User: The target is a pyridoxamine 5'-phosphate oxidase family protein from Haloferacales.

Target sequence: MTFELSDFPYTYTIGMTDRERDEKLSAESVGVLGLAAENTAYCVPVGYHYGDDRLIIRLLFGPQSKKRGYLDKTETAMFVVYGHEGPRDSWSIIVRGSLTRIPDSTFSIAECRSMFGPVRLFGENVDEATVELYELQPTSIVGRRT

Starting antibody Fv, with its heavy (HC) and light (LC) chains each numbered sequentially: VH: EVQLVQSGAEVKKPGASVKVSCKASGYTITNYSIYWVRQAPGQGLEWIGEINPASGNTNFNEKFKSRATLTVDTSTSTAYLELSSLRSEDTAVYYCARGLLLRYWGQGTLVTVSS VL: DIQMTQSPSSLSASVGDRVTITCKASQNIKNKLAWFQQKPGKAPKGLIYSANKLRSGVPSRFSGSGSGTDFTLTISSLQPEDFATYYCQQYYDDTITFGQGTKVEIK

The two are predicted to dock like this:
């Protein structure tokens, strides 16, 4: 059996304006960070903050985090934020770029609390986990919507 | 890193046209719209228009729509503003800027229109 | 068509003074307002975005407030390097509109 595109319902997307992209990035708080090492992908949902044309990602590291190994080897990361409210109400923003660690003293605890939602734990021991902030500096940013 | 470098100053007569270039470096030009803003001597900032380099779509301040043309050459990473039918009140510094929040600005191009 | 009315057009103040500049939009623009500083012979520099959020590298003596139609830029303790012209800018709709500017002179 060979599928034809016309066998499926479809809709077209259009490119986002700068304003639409700013609105979506600013309104959301979670995206998927893609890292890569030796032809192997690693993807993880992460909390982020978007402001002042800067994309700041909060990363959680456990004692033997695989995430750190991928982070250290990744030259170009990908970051995806998307929404799907219905079949004709969807959008995505895909960012490619490099990650640079933000020094721990850059933001106060109060600033960090206003920038991010709750930390999402996947079984980590709170006392053994560390949090680091990274800026994703885009080499590519593409937004599309219905 | 991100830089917007504009063409040099121009002196024009009324009725002529001017074309100002804005060469982008440090990023891929199709990722952000380029905004054009001018400032007459001793006056405030005035938005002329913007271009989305990926689509070629433009958006203009109605004041300039009939006389302004915005283009991008992606192969040279250069945006252009062309303003036709120049008048003395078009004497201004013309800036390009990148992105909705106008974070990066060119150095400005002085265009003088005099008889 | 969104008009931005800025006041005052100019002011003189001493080092250490608290300076307040207002900007009024002709319609509700939510928080889509930025503030810029421009020194003579230079391109504008962004200070505030989203009405009240400080841009990276901007001194904390600058703050913004307001939403909807009425917005304020405050300099809590004026410094000599704050001599400049300040502009508000809306980015709510598909246009960009600047206020007329406020020249701050230190004497």
């Amino acid at each position: 059996m060979t599928f034809e595109l016309s066998d499926f319902p479809y809709t077209y997307t259009i490119g986002m304006t700068d304003r639409e992209r700013d609105e979506k990035l600013s309104a959301e708080s979670v995206g998927v960070l893609g890292l890569a090492a030796e032809n192997t992908a690693y993807c993880v949902p992460v909390g982020y903050h978007y402001g002042d044309d800067r994309l700041i990602i909060r990363l959680l590291f456990g004692p033997q985090s695989k995430k750190r190994g991928y982070l250290d080897k990744t030259e170009t990361a990908m970051f995806v934020v998307y929404g799907h409210e219905g079949p004709r109400d969807s959008w995505s923003i895909i960012v490619r770029g490099s990650l640079t660690r933000i020094p721990d003293s850059t933001f106060s605890i109060a600033e960090c609390r206003s920038m991010f939602g709750p930390v999402r734990l996947f079984g980590e021991n709170v006392d053994e986990a560390t949090v680091e902030l990274y800026e994703l500096q885009p080499t590519s940013i593409v937004g599309r919507r219905t | 890193e991100v830089q917007l470098v504009q063409s040099g100053a121009e002196v024009k007569k009324p009725g002529a046209s001017v074309k100002v270039s804005c060469k982008a470096s440090g990023y891929t030009i199709t990722n952000y719209s380029i905004y054009w803003v001018r400032q007459a001597p001793g006056q405030g900032l005035e938005w002329i228009g913007e271009i989305n380099p990926a689509s070629g779509n433009t958006n203009f301040n109605e004041k300039f729509k009939s006389r302004a043309t915005l283009t991008v050459d992606t192969s040279t990473s250069t945006a252009y503003l062309e303003l036709s039918s120049l008048r003395s009140e078009d004497t201004a510094v013309y800036y390009c800027a990148r992105g909705l929040l106008l974070r990066y600005w060119g150095q400005g191009t002085l265009v003088t229109v005099s008889s | 068509d969104i008009q931005m009315t800025q006041s005052p057009s100019s002011l003189s103040a001493s080092v250490g003074d608290r300076v307040t500049i207002t900007c009024k939009a002709s319609q509700n623009i939510k928080n889509k307002l930025a503030w810029f500083q421009q020194k003579p012979g230079k391109a504008p520099k962004g200070l505030i975005y989203s009405a009240n959020k400080l841009r990276s590298g901007v001194p904390s003596r600058f703050s913004g407030s307001g939403s909807g139609t009425d917005f304020t830029l405050t300099i809590s303790s004026l410094q000599p390097e704050d001599f400049a012209t300040y502009y508000c800018q809306q980015y709510y709709d598909d246009t960009i509109t600047f206020g007329q500017g406020t020249k701050v002179e230190i004497k």

Advisor: All structures and binding changes here are computational predictions, not observations.

User: LC Ser56 hydrogen-bonds to target Arg54 and, through its backbone, to Asp52. How does a variant with threonine there compare with the starting design?

Advisor: Its predicted affinity matches closely, so the starting design stays. Threonine keeps those bonds and adds another to target Asp52, with no evident benefit.

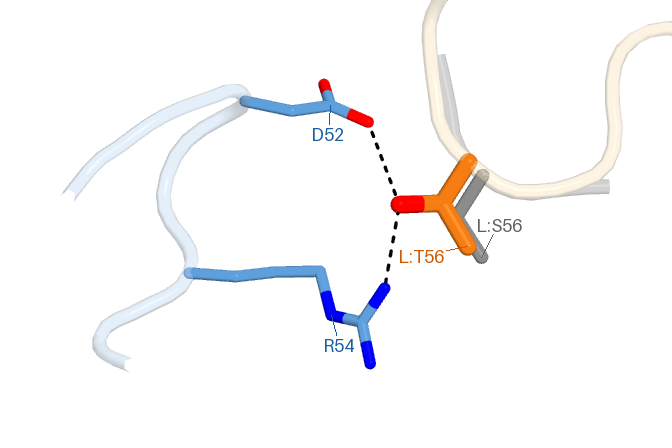
Threonine in place of LC Ser56 near target Asp52 and Arg54, with the old side chain gray, the new one orange and target residues blue. These views use one predicted model apiece and draw its polar contacts as dashes; the text goes by what most predictions agree on, which may be fewer bonds.

User: LC Tyr49, in the framework, rests against target Gly51 and Asp52 and hydrogen-bonds to the latter's backbone. Is lysine tolerated in its place?

Advisor: No, predicted affinity drops sharply. The variant has no reliable modelled placement, but a positive charge apparently cannot substitute for the ring and its hydroxyl.

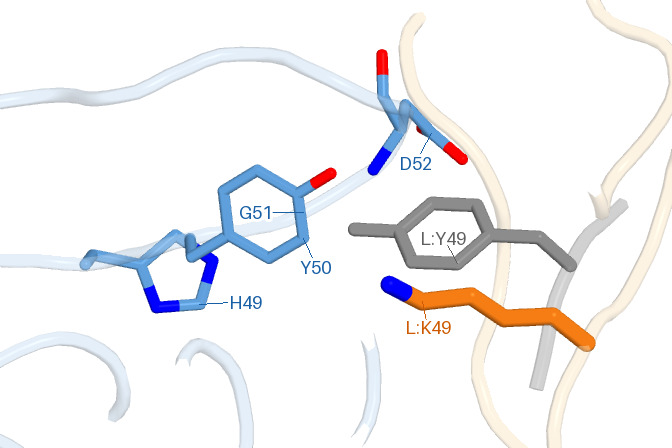
Lysine in place of LC Tyr49, with target His49 through Asp52.

User: LC Thr95 in CDR-L3 only grazes target Arg19. Claim: with tyrosine there, binding is about equal. True or false?

Advisor: True, as predicted, so threonine stays. Tyrosine also just brushes that arginine, suggesting its bulk goes unused.

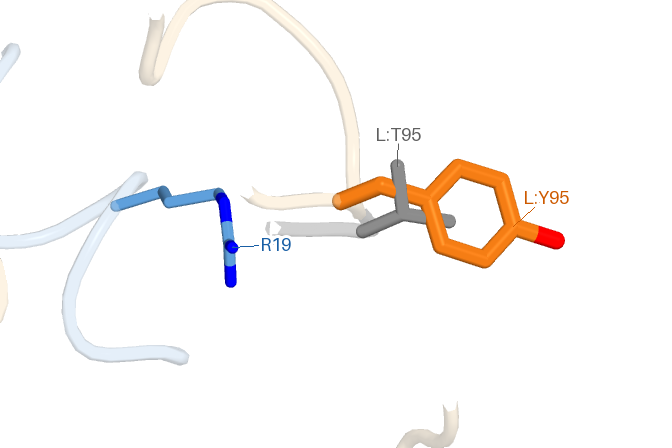
Tyrosine in place of LC Thr95, with target Arg19.

User: HC Leu101 in CDR-H3 lies against target Asp52. Would lysine there make binding weaker or stronger?

Advisor: Stronger, by prediction, making this the best design so far. Lysine forms a salt bridge with target Asp22, and HC Arg98 gains one with target Asp53, though three hydrogen bonds elsewhere disappear. A positive side chain probably suits these acidic surroundings better than a hydrocarbon.

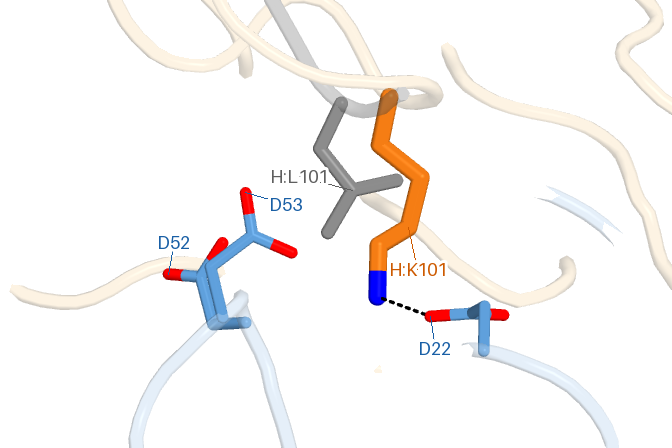
Lysine in place of HC Leu101, with target Asp22, Asp52 and Asp53.

User: HC Ser33 hydrogen-bonds to target Asp18, and HC Arg103 forms a salt bridge with target Asp52. How does a variant with lysine and phenylalanine, respectively, compare with the best design so far?

Advisor: It falls far short in predicted affinity, with no dependable binding geometry. Crowding at the first position or lost charge pairing at the second could be responsible.

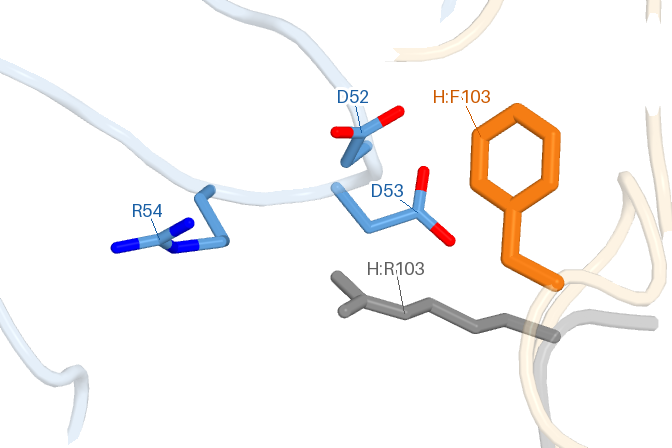
Phenylalanine in place of HC Arg103, with target Asp52, Asp53 and Arg54.

User: HC Thr28 skims target Pro138 and Thr139, while LC Tyr49 covers target Gly51 and Asp52. Are isoleucine and arginine tolerated in their respective places?

Advisor: No, much of the predicted affinity is lost, and the contacts are uncertain. Removing the tyrosine is the likelier cause, given the earlier result with lysine, though isoleucine may contribute.

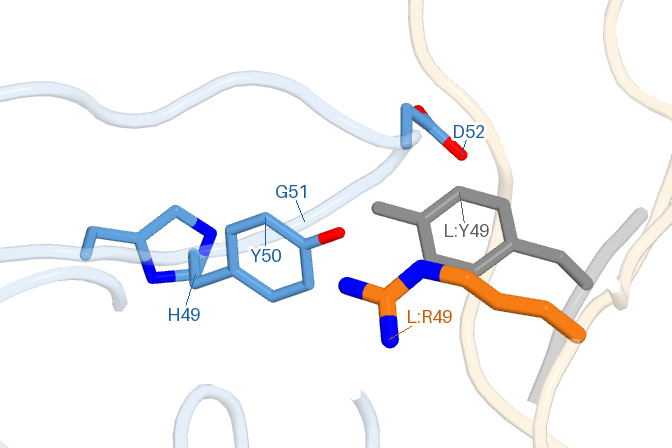
Arginine in place of LC Tyr49, with target His49 through Asp52.

User: Target Arg19 forms a salt bridge with HC Glu50 and lightly touches LC Tyr91. Claim: aspartate in place of that glutamate, plus glutamate in place of that tyrosine, leaves binding about equal. True or false?

Advisor: False; the variant is predicted to bind worse. LC Glu91 makes a backbone hydrogen bond to target Arg19, but HC Asp50 loses the salt bridge, probably because it is too short. Either replacement could account for the decline.

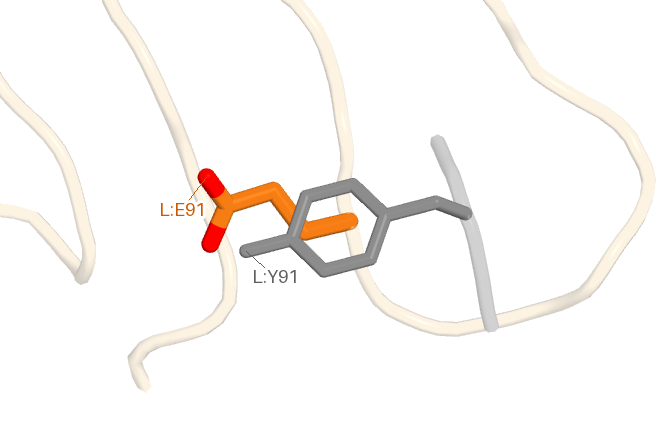
Glutamate in place of LC Tyr91, with no target residue near enough to draw.

User: HC Thr28 skims target Pro138 and Thr139, HC Gly99 grazes target Asp53, and HC Leu100 leans on target Arg19 and Asp22. Would asparagine, asparagine and tryptophan, respectively, weaken or strengthen binding?

Advisor: They are expected to strengthen it, and all three carry forward. HC Asn28 hydrogen-bonds to the backbone of target Thr139, HC Asn99 bonds to target Asp53, and HC Trp100 extends the packing to target Asp18. Added polar bonds and a broader surface plausibly help, but their contributions cannot be separated.

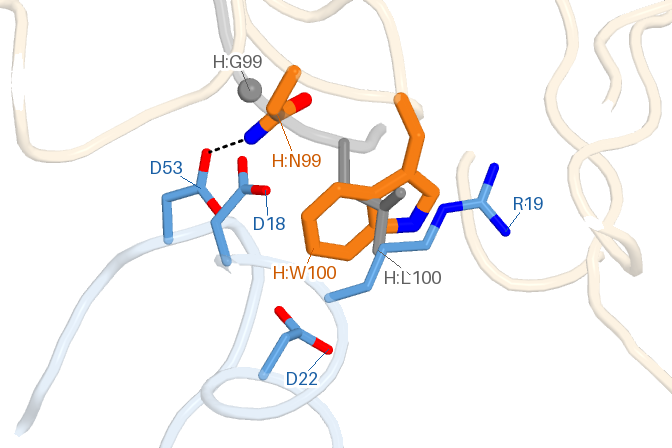
Tryptophan in place of HC Leu100 and asparagine in place of HC Gly99, with target Asp18, Arg19, Asp22 and Asp53.

User: HC Asn31 hydrogen-bonds to target Arg21 and Ile141, while HC Arg103 and the backbone of LC Ser56 hold target Asp52. How does a variant with proline, isoleucine and valine, respectively, compare?

Advisor: Its computed affinity falls short of the best design so far. Proline lies along target Pro138 through Ile141 but loses the bond to Ile141, isoleucine gives up the salt bridge, and valine keeps the backbone bond. Extra packing seemingly fails to repay the lost polar contacts.

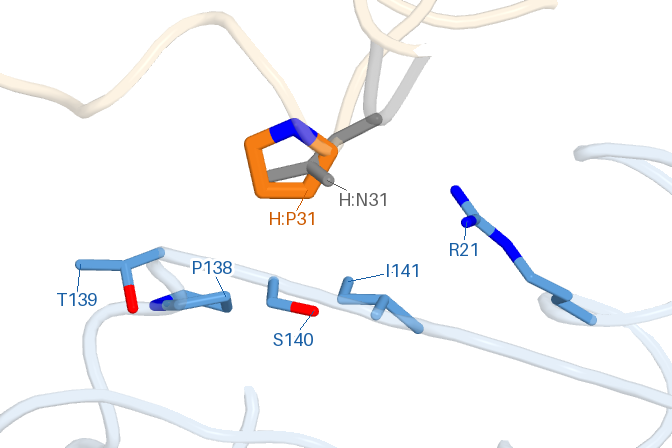
Proline in place of HC Asn31, with target Arg21 and Pro138 through Ile141.

User: LC Arg55 in CDR-L2 also forms a salt bridge with target Asp52. Is glutamine tolerated there?

Advisor: No, the predicted loss is large. Glutamine hardly reaches that aspartate, and LC Tyr49 loses its hold on it too. New salt bridges elsewhere do not compensate, suggesting that this particular charge pair anchors the light chain.

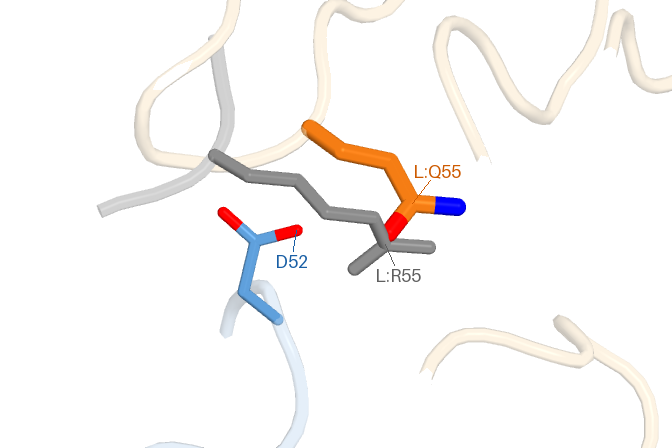
Glutamine in place of LC Arg55, with target Asp52.

User: Take tyrosine in place of HC Ser33, which bonds to target Asp18, and phenylalanine in place of HC Arg103, which pairs with target Asp52. Claim: binding stays about equal. True or false?

Advisor: False; modelled binding is far worse, and no trustworthy complex emerges. Both variants carrying this phenylalanine also enlarge HC position 33, so lost charge and crowding remain entangled as explanations.

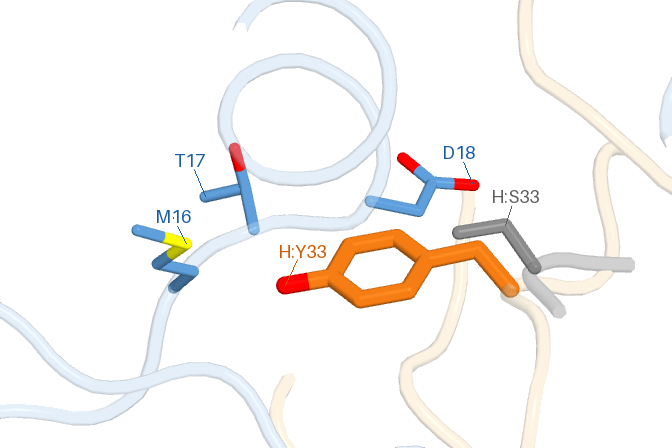
Tyrosine in place of HC Ser33, with target Met16, Thr17 and Asp18.

User: HC Asn31 contacts target Arg21, Ser140 and Ile141, and LC Tyr49 holds target Asp52. Would aspartate and glutamine, respectively, make binding weaker or stronger?

Advisor: Weaker, according to the prediction. Aspartate preserves the asparagine's contacts, whereas glutamine makes no lasting contact, which points again toward the missing tyrosine.

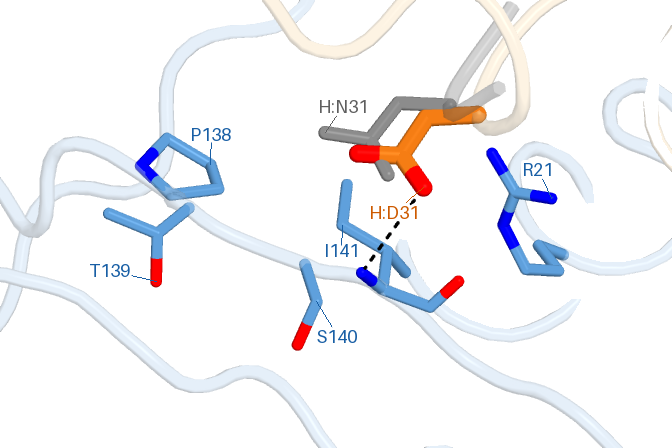
Aspartate in place of HC Asn31, with target Arg21 and Pro138 through Ile141.

User: HC Trp100 spreads over target Asp18, Arg19 and Asp22. How does aspartate in its place compare?

Advisor: It falls far short in computed affinity and cannot be placed with confidence. It likely sacrifices broad packing on the helix while bringing a negative charge near two others.

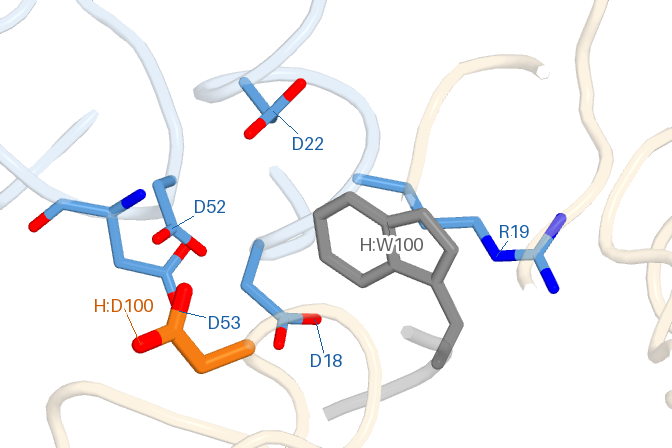
Aspartate in place of HC Trp100, overlaid on the earlier design's pose, with target Asp18, Arg19, Asp22, Asp52 and Asp53.

User: In CDR-H2, HC Asn52 just brushes target Thr17, and HC Ala54 has no consistent contact. Are glutamate and glutamine tolerated in their respective places?

Advisor: Yes, and predicted affinity even improves, so both join the best design so far. Glutamate forms a salt bridge with target Arg21, sits against Thr17 and Asp18, and bonds to the Asp18 backbone. Glutamine hydrogen-bonds to target Arg21 and the Ile141 backbone. Longer polar side chains appear to span a gap, though neither is tested alone.

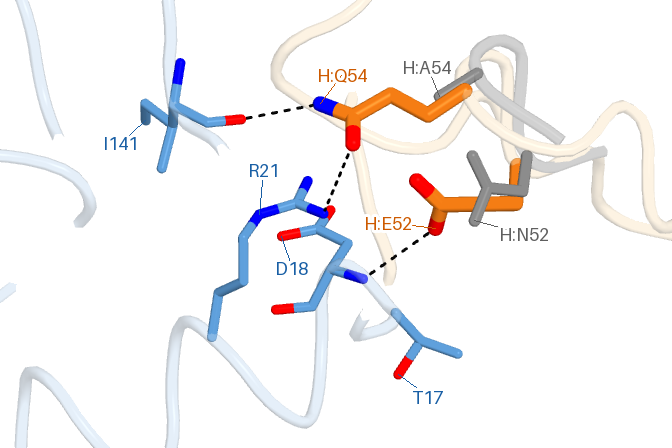
Glutamate in place of HC Asn52 and glutamine in place of HC Ala54, with target Thr17, Asp18, Arg21 and Ile141.

User: HC Tyr32 nestles against target Asp18, Asp53 and Ile141, HC Glu52 pairs with target Arg21, and LC Tyr49 holds target Asp52. Claim: threonine, aspartate and serine, respectively, leave binding about equal. True or false?

Advisor: False; predicted binding is far worse, with no credible arrangement to inspect. All three replacements shorten contacting side chains, so several interactions may fail together.

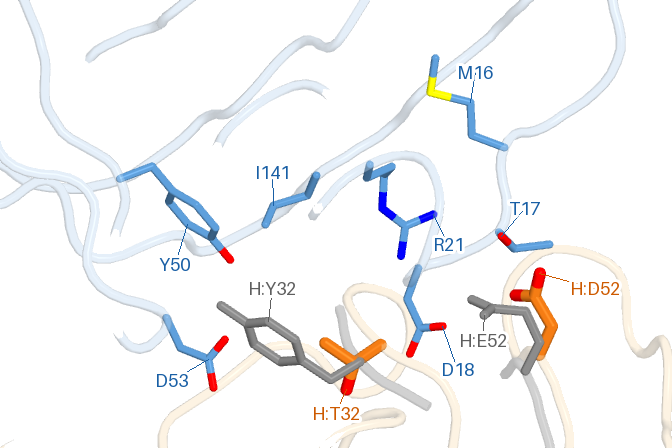
Threonine in place of HC Tyr32 and aspartate in place of HC Glu52, with target residues including Asp18, Arg21, Asp53 and Ile141.

User: HC Ser33 bonds to target Asp18 through both backbone and side chain, while HC Asn57 has no stable contact. Would alanine and glutamine, respectively, make binding weaker or stronger?

Advisor: Probably neither; the predictions are roughly equal, so neither replacement is kept. Glutamine merely grazes target Thr17. Alanine retains the backbone bond and packing, suggesting the serine hydroxyl is dispensable.

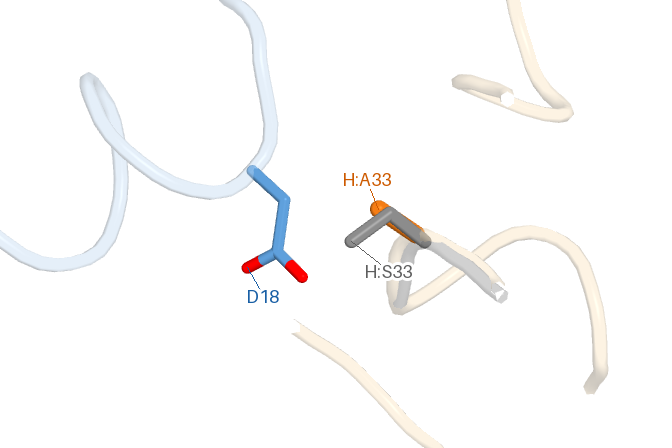
Alanine in place of HC Ser33, with target Asp18.

User: HC Ser33, HC Glu52 and LC Tyr49 engage target Asp18, Arg21 and Asp52, respectively. How does a variant with glycine, aspartate and lysine, in that order, compare?

Advisor: Its predicted affinity falls far short of the best design so far. Glycine keeps only the backbone bond, and aspartate scarcely reaches target Arg21. Lysine does form a salt bridge with target Asp52, but without the tyrosine's packing and hydrogen bond. Its earlier result alone makes it a likely contributor.

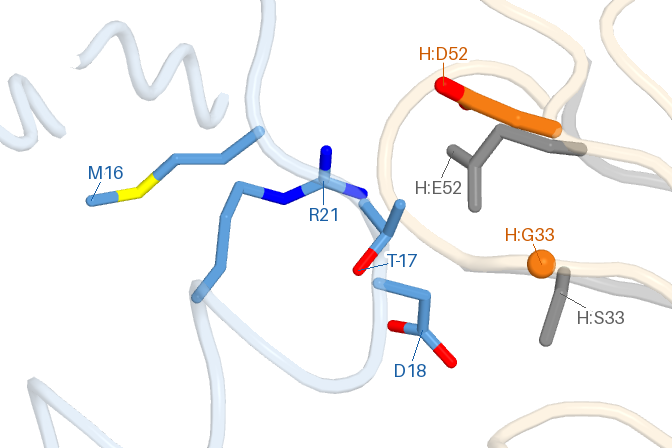
Aspartate in place of HC Glu52 and glycine in place of HC Ser33, with target Met16, Thr17, Asp18 and Arg21.

User: Which design is best overall?

Advisor: The one carrying HC Asn28, Glu52, Gln54, Asn99, Trp100 and Lys101, with LC unchanged. It is predicted to bind far better than the start, with moderate confidence in the modelled interface.

Its sequence: VH: EVQLVQSGAEVKKPGASVKVSCKASGYNITNYSIYWVRQAPGQGLEWIGEIEPQSGNTNFNEKFKSRATLTVDTSTSTAYLELSSLRSEDTAVYYCARNWKLRYWGQGTLVTVSS VL: DIQMTQSPSSLSASVGDRVTITCKASQNIKNKLAWFQQKPGKAPKGLIYSANKLRSGVPSRFSGSGSGTDFTLTISSLQPEDFATYYCQQYYDDTITFGQGTKVEIK

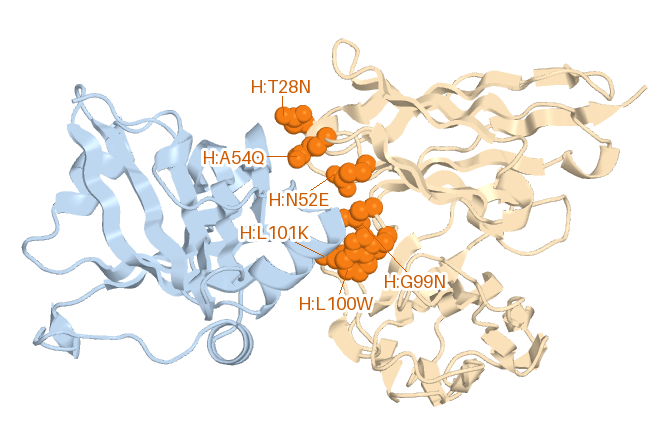
The whole final complex, with the target pale blue, the binder pale orange and side chains that differ from the start as orange spheres.

User: What does this target want from a binder?

Advisor: The predictions favor positive charges facing its aspartates: LC Arg55 and HC Arg103 at target Asp52, HC Arg98 at target Asp53, and HC Lys101 between target Asp22 and Asp53. They also favor aromatic packing, with LC Tyr49 on the target's Asp52 loop and HC Trp100 on its helix, probably helped by HC Tyr32.

Evidence from combined replacements supports long polar side chains at HC 52 and 54, one acidic, to reach target Arg21, and hydrogen-bonding groups at HC 28, 31 and 99 for the target's Thr139 to Ile141 strand and Asp53. A small residue, serine or alanine, appears to suit HC 33.

The predictions argue most directly against trading LC Tyr49 for a positive charge, neutralizing LC Arg55 or putting an acid at HC 100. Less certainly, they discourage bulk at HC 33, hydrophobic residues at HC 103 and shortening the glutamates at HC 50 and 52.